# Exploring a minibinder's interface with a peptidase A2 domain-containing protein

The target was a peptidase A2 domain-containing protein from Bacteria candidate phyla, possibly a single domain of it.

Target sequence: MRSVRTLLLVLLMLTPDGPASAQLQRWVDEQGTEHYTAPPGDPEPLAPRGTRIPFTPGSPVLIGAMISGRGPITLILDTGADRTVVTPQALSRLGISTDNARPARIKGVGGTVDAYGIWVDAIQVGDAKAGPFLVIAHDASINDADGILARDFLDNFKVTIDAGQGVVTLEPR

Starting minibinder: RRVVLYPQFRYKGKTYTAVEPLSVELEPGGRVSFNLKFRDEDGNEVVASDNVKVNSPEELWRMVMYAFYEAAQ

The two are predicted to dock like this:
């Protein structure tokens, strides 16, 4: 008879509440060691849901985005960019830690630019969500935007830009 | 304090589980080095390693997750 399963202390992590938050399962053994496992139930990876986003024709496509459940911030949709870029100011406004930032090299118009990479849990645009991503923290001097939404996110979706109707559609692949 | 993680993550429709748990003595703001092998249902393997500064077991879990996804891509 196994009796070692009888003590389960569930202490909720000090994390923000939210429907997207997953909490680890925690228990403490007789030696006082804390044990952590994945959340109960295998959360099916959210199939990306389709979303439609209005934009002003003739201008950069500006998209509201949530980063790790925080936001919104404004990103320019750029299918020509490899990596999503977020300004340091926007990351700070969102309270996203830079403690484990790593040096990053980005492809720029005049060569290599100093930057750093920050892991984020997810990016969400309307109902379309994917992650995690290593985003680039860099001040790209973008007047009306907090950065660039790039192929690292966009390649998870079928992206349609209808400039005539002023709508971007992101649909599941 | 003594902490043991049993990391498990989903990637491309598969569940990757660490072959051995990550056991560490954790202090707030301390650095943790890890080198973990993950295996899925089909025997595919990913080795994830990093050296990170963390303040909590949840933060350590996230750093392991990030190292896993970086290695798996």
């Amino acid at each position: 008879m196994r009796s070692v399963r009888t003590l389960l202390l569930v202490l909720l992590m000090l994390t923000p509440d939210g429907p997207a938050s997953a909490q680890l399962q925690r228990w403490v053994d007789e030696q006082g060691t804390e044990h952590y496992t994945a959340p109960p139930g295998d959360p099916e990876p959210l199939a990306p849901r389709g979303t439609r986003i209005p934009f002003t024709p003739g201008s950069p496509v500006l998209i509201g985005a949530m980063i790790s459940g925080r936001g919104p911030i404004t990103l320019i949709l750029d299918t020509g960019a490899d990596r999503t870029v977020v300004t340091p100011q926007a990351l700070s406004r969102l309270g996203i830690s830079t403690d484990n930032a790593r040096p990053a090299r980005i492809k720029g118009v005049g060569g290599t630019v100093d930057a750093y990479g920050i892991w984020v849990d997810a990016i969400q645009v309307g109902d379309a969500k994917a992650g995690p991503f290593l985003v680039i923290a860099h001040d790209a001097s973008i007047n009306d935007a907090d950065g660039i939404l790039a192929r690292d996110f966009l390649d998870n979706f079928k992206v349609t830009i209808d400039a005539g109707q002023g709508v971007v559609t992101l649909e599941p692949r | 304090r003594r902490v043991v993680l049993y990391p498990q993550f989903r990637y491309k429709g598969k569940t990757y589980t660490a072959v051995e748990p990550l056991s560490v003595e954790l202090e707030p703001g301390g650095r943790v080095s890890f080198n973990l092998k993950f295996r899925d249902e089909d025997g595919n393997e990913v080795v994830a390693s990093d050296n990170v500064k963390v303040n909590s077991p949840e933060e350590l879990w996230r750093m392991v997750m990030y190292a896993f996804y970086e290695a798996a891509q």

All structures and outcomes here are computational predictions, and none was checked by experiment.

## Trial 1: R1N/V4A/Y66S

R1N/V4A/Y66S was predicted to be severely damaging relative to the starting design, which remained the parent, the best design so far. In the binder's first strand, Arg1 had formed a salt bridge with target Glu34, while Val4 lay against target His35 and made backbone hydrogen bonds with Glu34 and Tyr36. On the binder's helix, Tyr66 had touched target Trp119 and Pro132 and hydrogen-bonded to Asp121. The variant could not be placed reliably on the target, and no single substitution could be blamed.

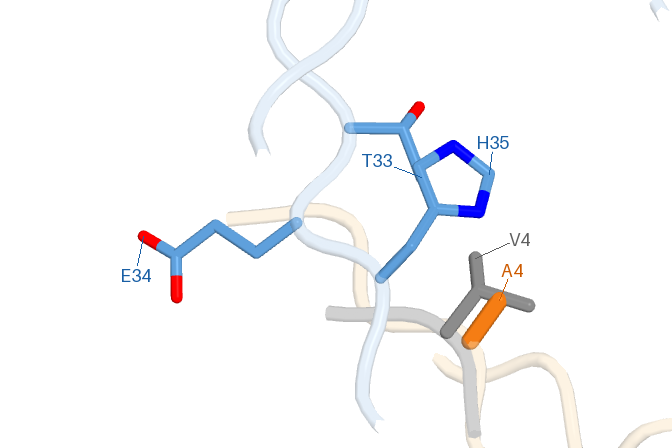
V4A beside target Thr33, Glu34 and His35, with the old side chain in gray, the new one in orange and target residues in blue. Throughout, dashed lines are the polar contacts of just the one model drawn; some don't hold up in repeat predictions, and the text doesn't count them.

## Trial 2: P57A/E58K/R62K

The helix substitutions P57A/E58K/R62K were predicted to be tolerated, with no real gain. Binder Ala57 rested on target Tyr36 as proline had, and Lys58 settled against target Leu24, which glutamate had only grazed. Binder Lys62 turned a marginal contact with target Asp121 into a salt bridge. Closer contacts did not add up to a better design, so the parent was kept.

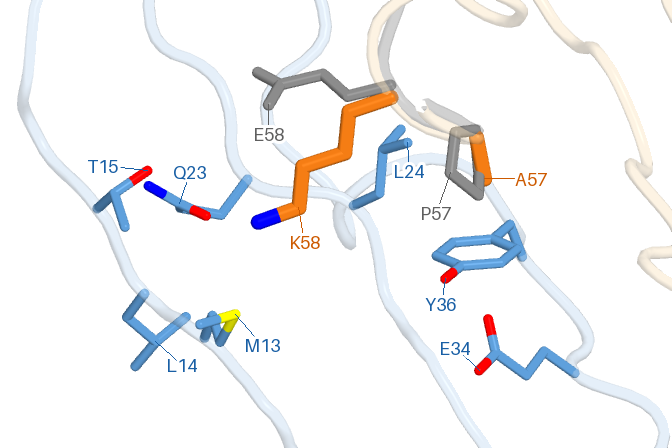
E58K and P57A with target Met13, Leu14, Thr15, Gln23, Leu24, Glu34 and Tyr36.

## Trial 3: D50N/N51D/M63Q

With D50N/N51D/M63Q, the modelled interface improved, and this variant became the parent. In the binder's sixth strand, Asn50 gave up the salt bridge that aspartate had made with target Arg102, while position 51 had no lasting target contact before or after. On the helix, Gln63 leaned on target Asn100, as methionine had.

An amide may suit that polar neighbor better, but the contacts did not clearly explain the gain, and none of these substitutions was tested alone. Elsewhere, binder Arg2 gained a hydrogen bond to the backbone of target Gln31, and binder Arg1 sat less snugly against target Glu34.

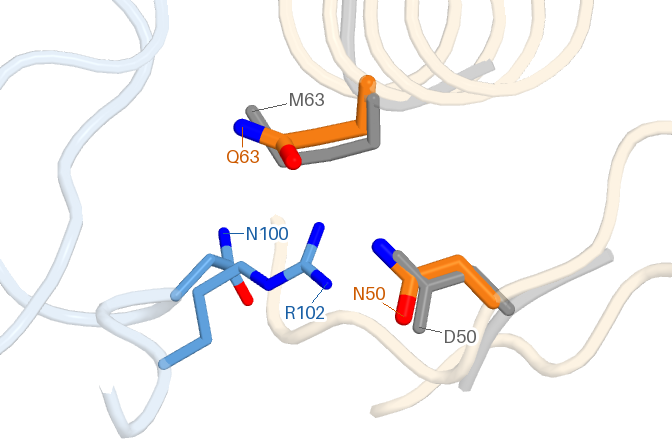
M63Q and D50N with target Asn100 and Arg102.

## Trial 4: E70D

E70D left the modelled interaction about as strong as before and was not adopted. Like glutamate, aspartate at this helix position formed a salt bridge with target Arg102 and lay against target Trp119. The site apparently accepted a shorter side chain that kept the negative charge.

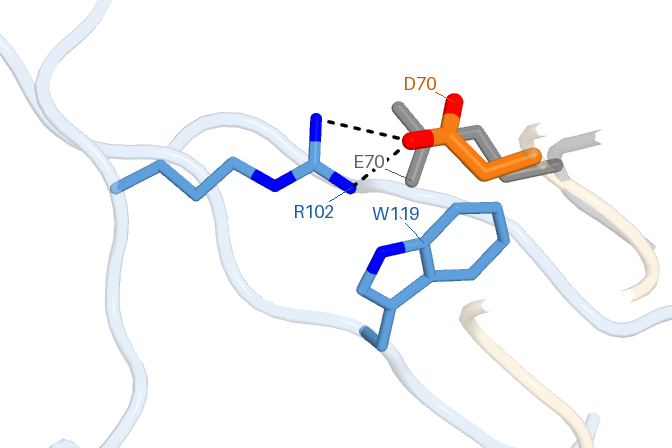
E70D beside target Arg102 and Trp119.

## Trial 5: R1V

The R1V variant was predicted to bind about as well as the parent, which stayed in place. At the tip of the first strand, valine touched target Glu34 but could not reproduce arginine's salt bridge. Meanwhile, binder Arg10 paired with target Asp42, and binder Tyr66 reached target Val120. Either the terminal salt bridge mattered little or these new contacts made up for it.

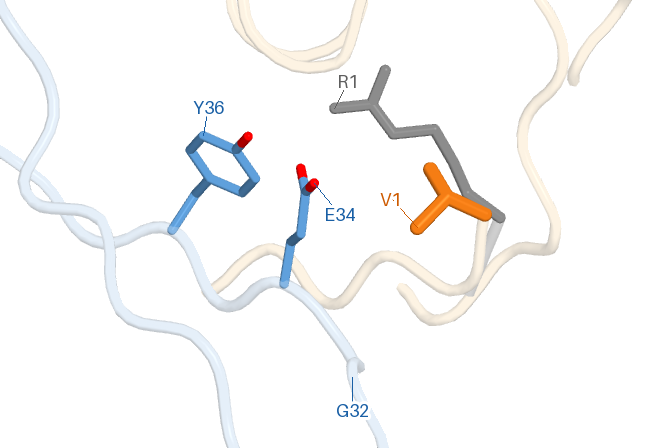
R1V with target Gly32, Glu34 and Tyr36.

## Trial 6: P57R

P57R was predicted to destabilize the complex greatly and was discarded. Proline at this helix position had rested on target Tyr36. Arginine kept that contact, reached target Pro40 and formed a salt bridge with target Glu34.

However, binder Arg1 lost its own bridge to that glutamate, and binder Trp61 left target Leu24 while picking up Tyr36 and Pro39. Since alanine had been tolerated here in trial 2, the long, charged side chain probably disturbed an arrangement suited to a compact residue.

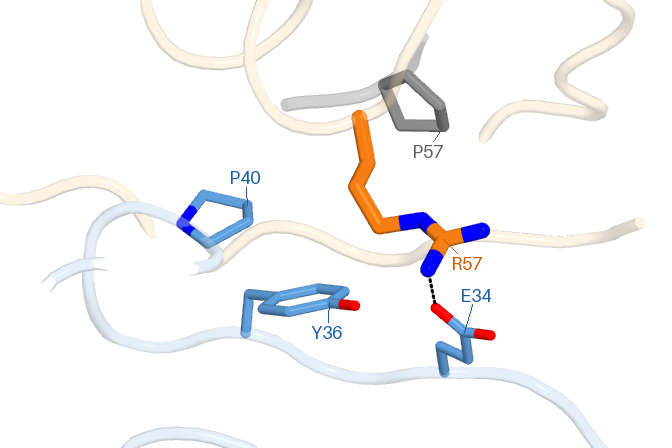
P57R with target Glu34, Tyr36 and Pro40.

## Trial 7: Y66E

The modelled interface deteriorated sharply with Y66E, so the parent kept its tyrosine. That ring had lain against target Trp119 and Pro132, with a hydrogen bond to Asp121. Glutamate still touched Trp119 and hydrogen-bonded to it, but traded the other partners for a salt bridge with target Arg102.

The binder also shifted: its Val52, Lys53 and Gln63 all lost target Asn100, while its Lys12 reached target Asp155 and Asn156. The aromatic ring likely helped set the binder's overall position, which would also fit trial 1, where Y66S was among the substitutions.

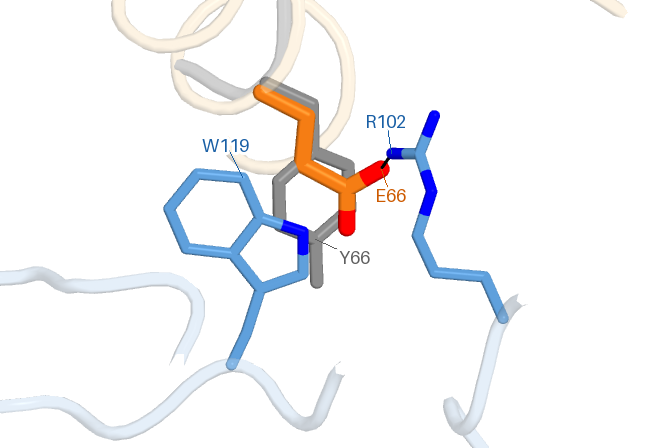
Y66E with target Arg102 and Trp119, the old binder superimposed on the new pose.

## Trial 8: Q63D

Q63D was predicted to bind worse and was dropped. Glutamine had reached from the helix to target Asn100, whereas aspartate made no persistent target contact. Binder Val52 and Lys53 lost their hold on that asparagine too. Methionine and glutamine had both spanned the gap, so aspartate may have been too short, or its charge unwelcome.

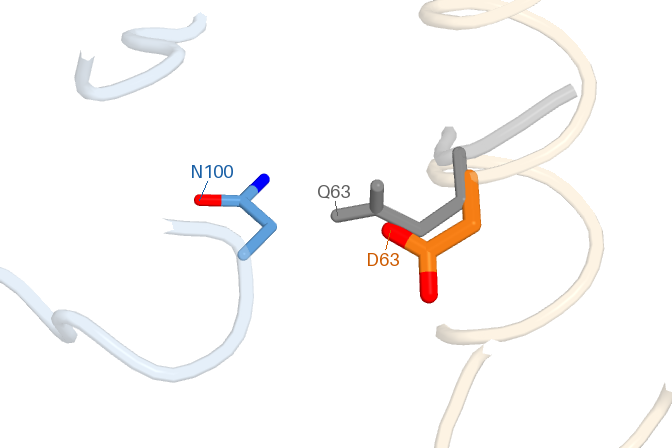
Q63D with target Asn100.

## Trial 9: S33P

S33P, in the binder's fifth strand, was predicted to be neutral and was not carried forward. Neither serine nor proline consistently touched the target. Proline often disrupts strands because it lacks a backbone amide hydrogen, but any such cost was not evident in the modelled interaction.

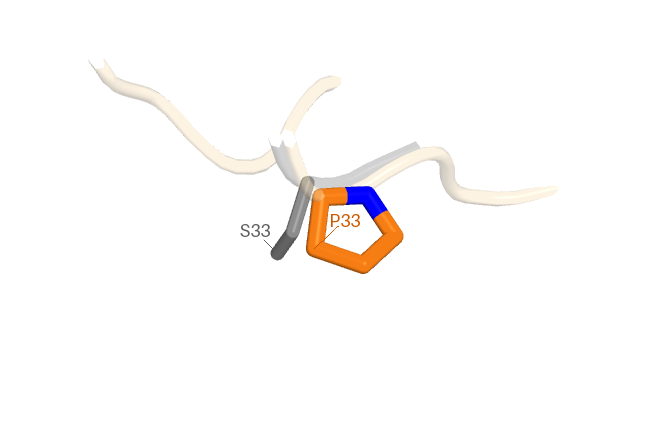
S33P, with no target residue near enough to be drawn.

## Trial 10: Y69D

With Y69D, the modelled interaction got weaker, and the parent was retained. Both residues at this helix position touched target Pro132, and binder Tyr66 even gained contacts with target Val120 and the Asp121 backbone. The contacts alone therefore did not explain the loss. Plausibly, a broad aromatic face covered the nonpolar proline ring better than a small, charged side chain could.

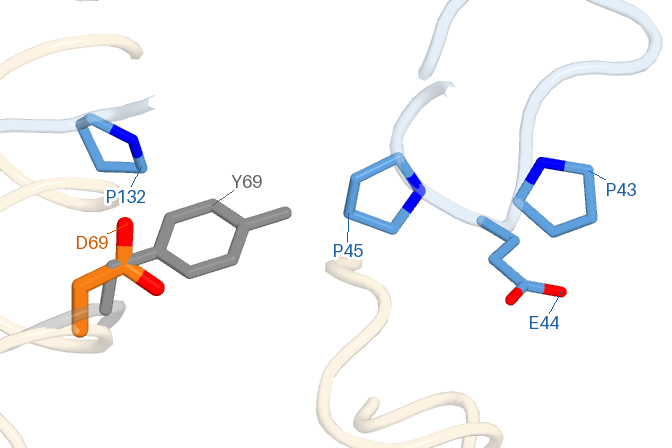
Y69D with target Pro43, Glu44, Pro45 and Pro132.

## Trial 11: V4I

V4I was predicted to be tolerated but offered no advantage, so valine stayed. Isoleucine preserved the backbone hydrogen bonds with target Glu34 and Tyr36 and the contact with His35, and additionally touched Thr33. Both side chains are beta-branched and suit strands, and the unchanged backbone pairing probably mattered more than an extra carbon.

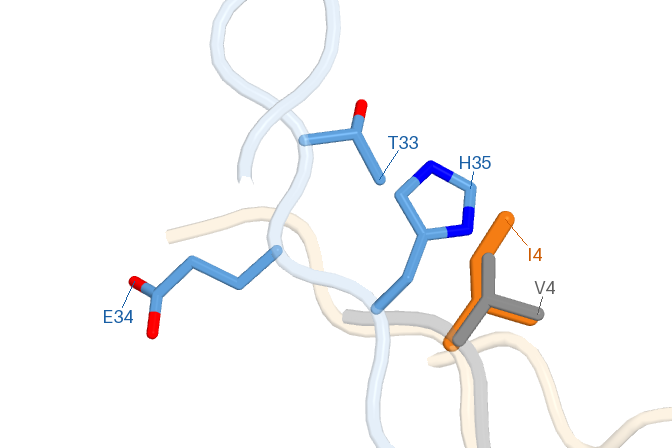
V4I beside target Thr33, Glu34 and His35.

## Trial 12: V52T

V52T was predicted to be damaging and was set aside. Valine in the sixth strand had nestled against target Asn100, whereas threonine only brushed it. The two are similar in shape, so replacing a methyl group with a hydroxyl seems to have loosened a useful nonpolar contact. A new salt bridge between binder Arg62 and target Asp121 did not rescue the design.

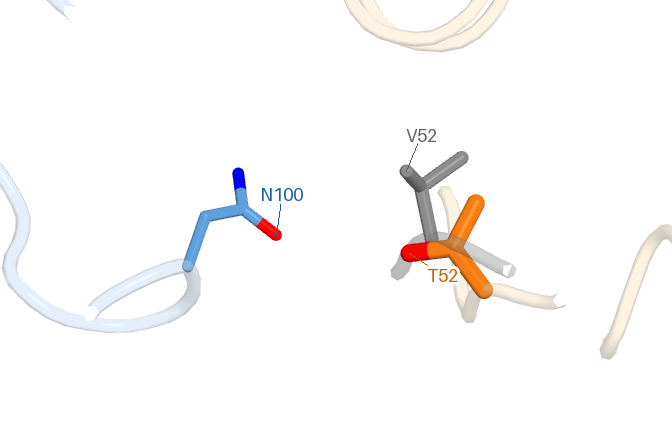
V52T beside target Asn100.

## Trial 13: N55D/E70Q/Q73K

Together, N55D/E70Q/Q73K were predicted to destabilize the complex, and the parent stood. In a binder loop, Asn55 had skimmed target Asp99, and aspartate now put two negative charges close together. Binder Gln70 stayed against target Trp119, but the salt bridge to target Arg102 became a hydrogen bond. At the binder's C terminus, Lys73 lost glutamine's faint contact with Trp119. Repulsion and the missing ion pair were both plausible causes that this trial could not separate.

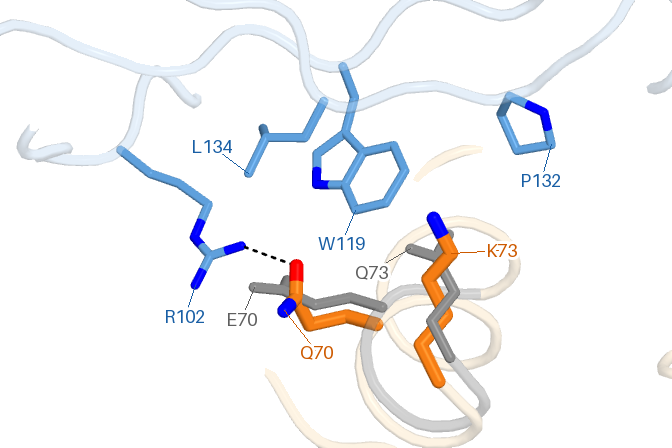
E70Q and Q73K with target Arg102, Trp119, Pro132 and Leu134.

## Trial 14: R2Y

R2Y made no appreciable difference to predicted binding and was not kept. In the first strand, tyrosine maintained the contact with target Thr33 and the backbone pairing with Glu34, but lost arginine's contacts with target Gln31. The hydrogen bond to Gln31 had also vanished in the neutral trials 5, 9 and 11, suggesting that it contributed little.

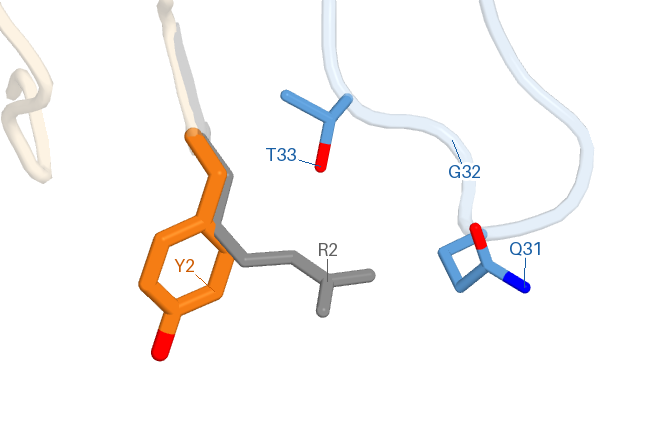
R2Y with target Gln31, Gly32 and Thr33.

## Trial 15: E70Q

On its own, E70Q weakened the modelled interaction, so glutamate was retained. Glutamine again lay against target Trp119 and offered target Arg102 a hydrogen bond in place of a salt bridge. Aspartate had kept the charge and was tolerated, while glutamine kept the length and was not, pointing to charge as the important property. This substitution could account for the setback in trial 13, though that did not show its companions to be harmless.

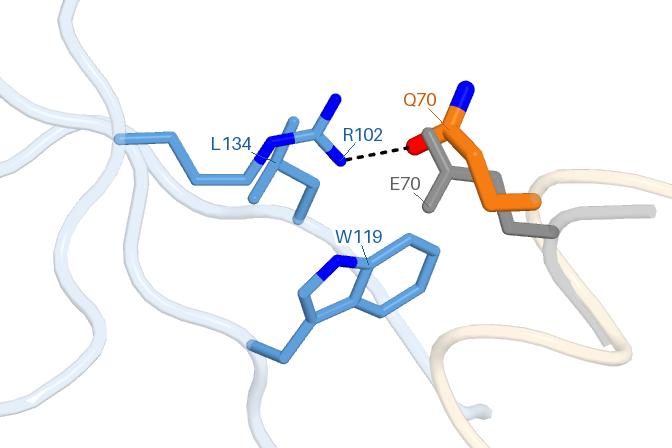
E70Q with target Arg102, Trp119 and Leu134.

## Trial 16: M65R

M65R was predicted to be advantageous and was carried into a new parent. Methionine on the helix had scarcely reached target Asp121. Arginine formed a salt bridge with that residue, hydrogen-bonded to its backbone and lay against target Pro132. Its long stem and positive tip appeared well matched to a nonpolar ring beside an acid.

Farther away, binder Gln8 gained a hydrogen bond to the backbone of target Ala38, and binder Tyr6 exchanged its packing against target Thr37 for a backbone hydrogen bond.

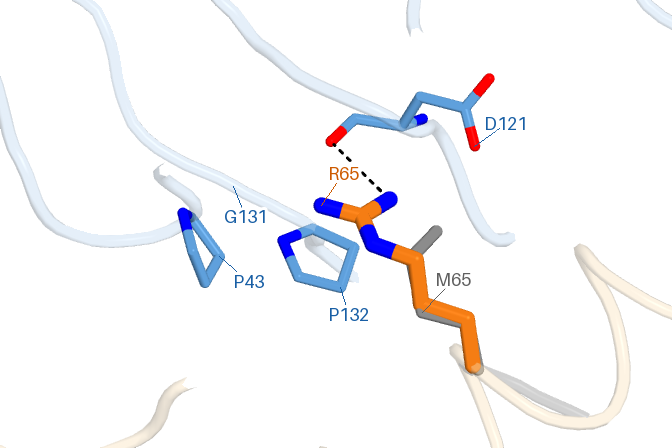
M65R with target Pro43, Asp121, Gly131 and Pro132.

## Trial 17: R2Y

Applied to the new parent, R2Y was again predicted to be tolerated without benefit, and arginine stayed. Both residues touched target Thr33 and made the same backbone pairing with target Glu34. As in trial 14, this position seemed to work largely through its backbone.

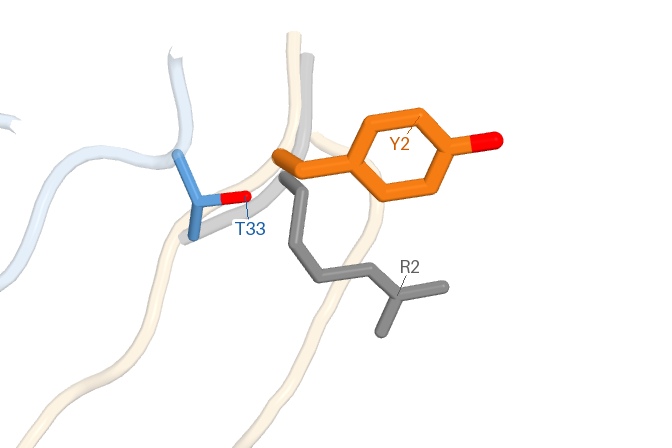
R2Y beside target Thr33.

## The best design

The best design came from trial 16 and carried D50N/N51D/M63Q/M65R. It was predicted to bind far better than the starting minibinder, and its interface was modelled with confidence.

Final sequence: RRVVLYPQFRYKGKTYTAVEPLSVELEPGGRVSFNLKFRDEDGNEVVASNDVKVNSPEELWRQVRYAFYEAAQ

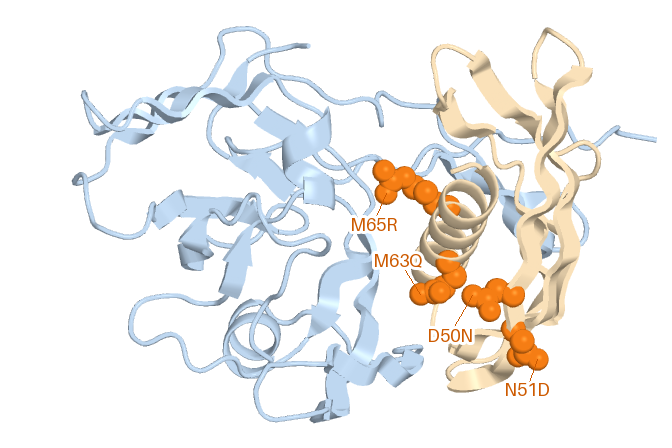
The final complex, with the target in pale blue, the binder in pale orange and side chains that differ from the start as orange spheres.

## What this target wants from a binder

The predictions favored a binder strand paired with target Glu34 and Tyr36 through the backbones of binder residues 2, 4 and 6. Side chains there had some freedom, with Val1, Tyr2 and Ile4 each tolerated.

The helix was more selective. The models preferred tyrosines at binder positions 66 and 69, the former against target Trp119 and both against Pro132. They also favored arginine at 65 for target Asp121, and either acidic residue at 70 for target Arg102. Target Asn100 was best served by nonpolar binder Val52, the backbone of Lys53 and a long, uncharged residue such as glutamine at 63. A compact residue suited binder position 57, near where Trp61 met target Leu24, Thr37 and Ala38.

The predictions argued against acidic residues at binder positions 63, 66 and 69, arginine at 57, threonine at 52 and loss of the charge at 70. An added salt bridge was no guarantee of improvement: those from P57R and Y66E came with the loss of established contacts, whereas the one from M65R left the main interface in place.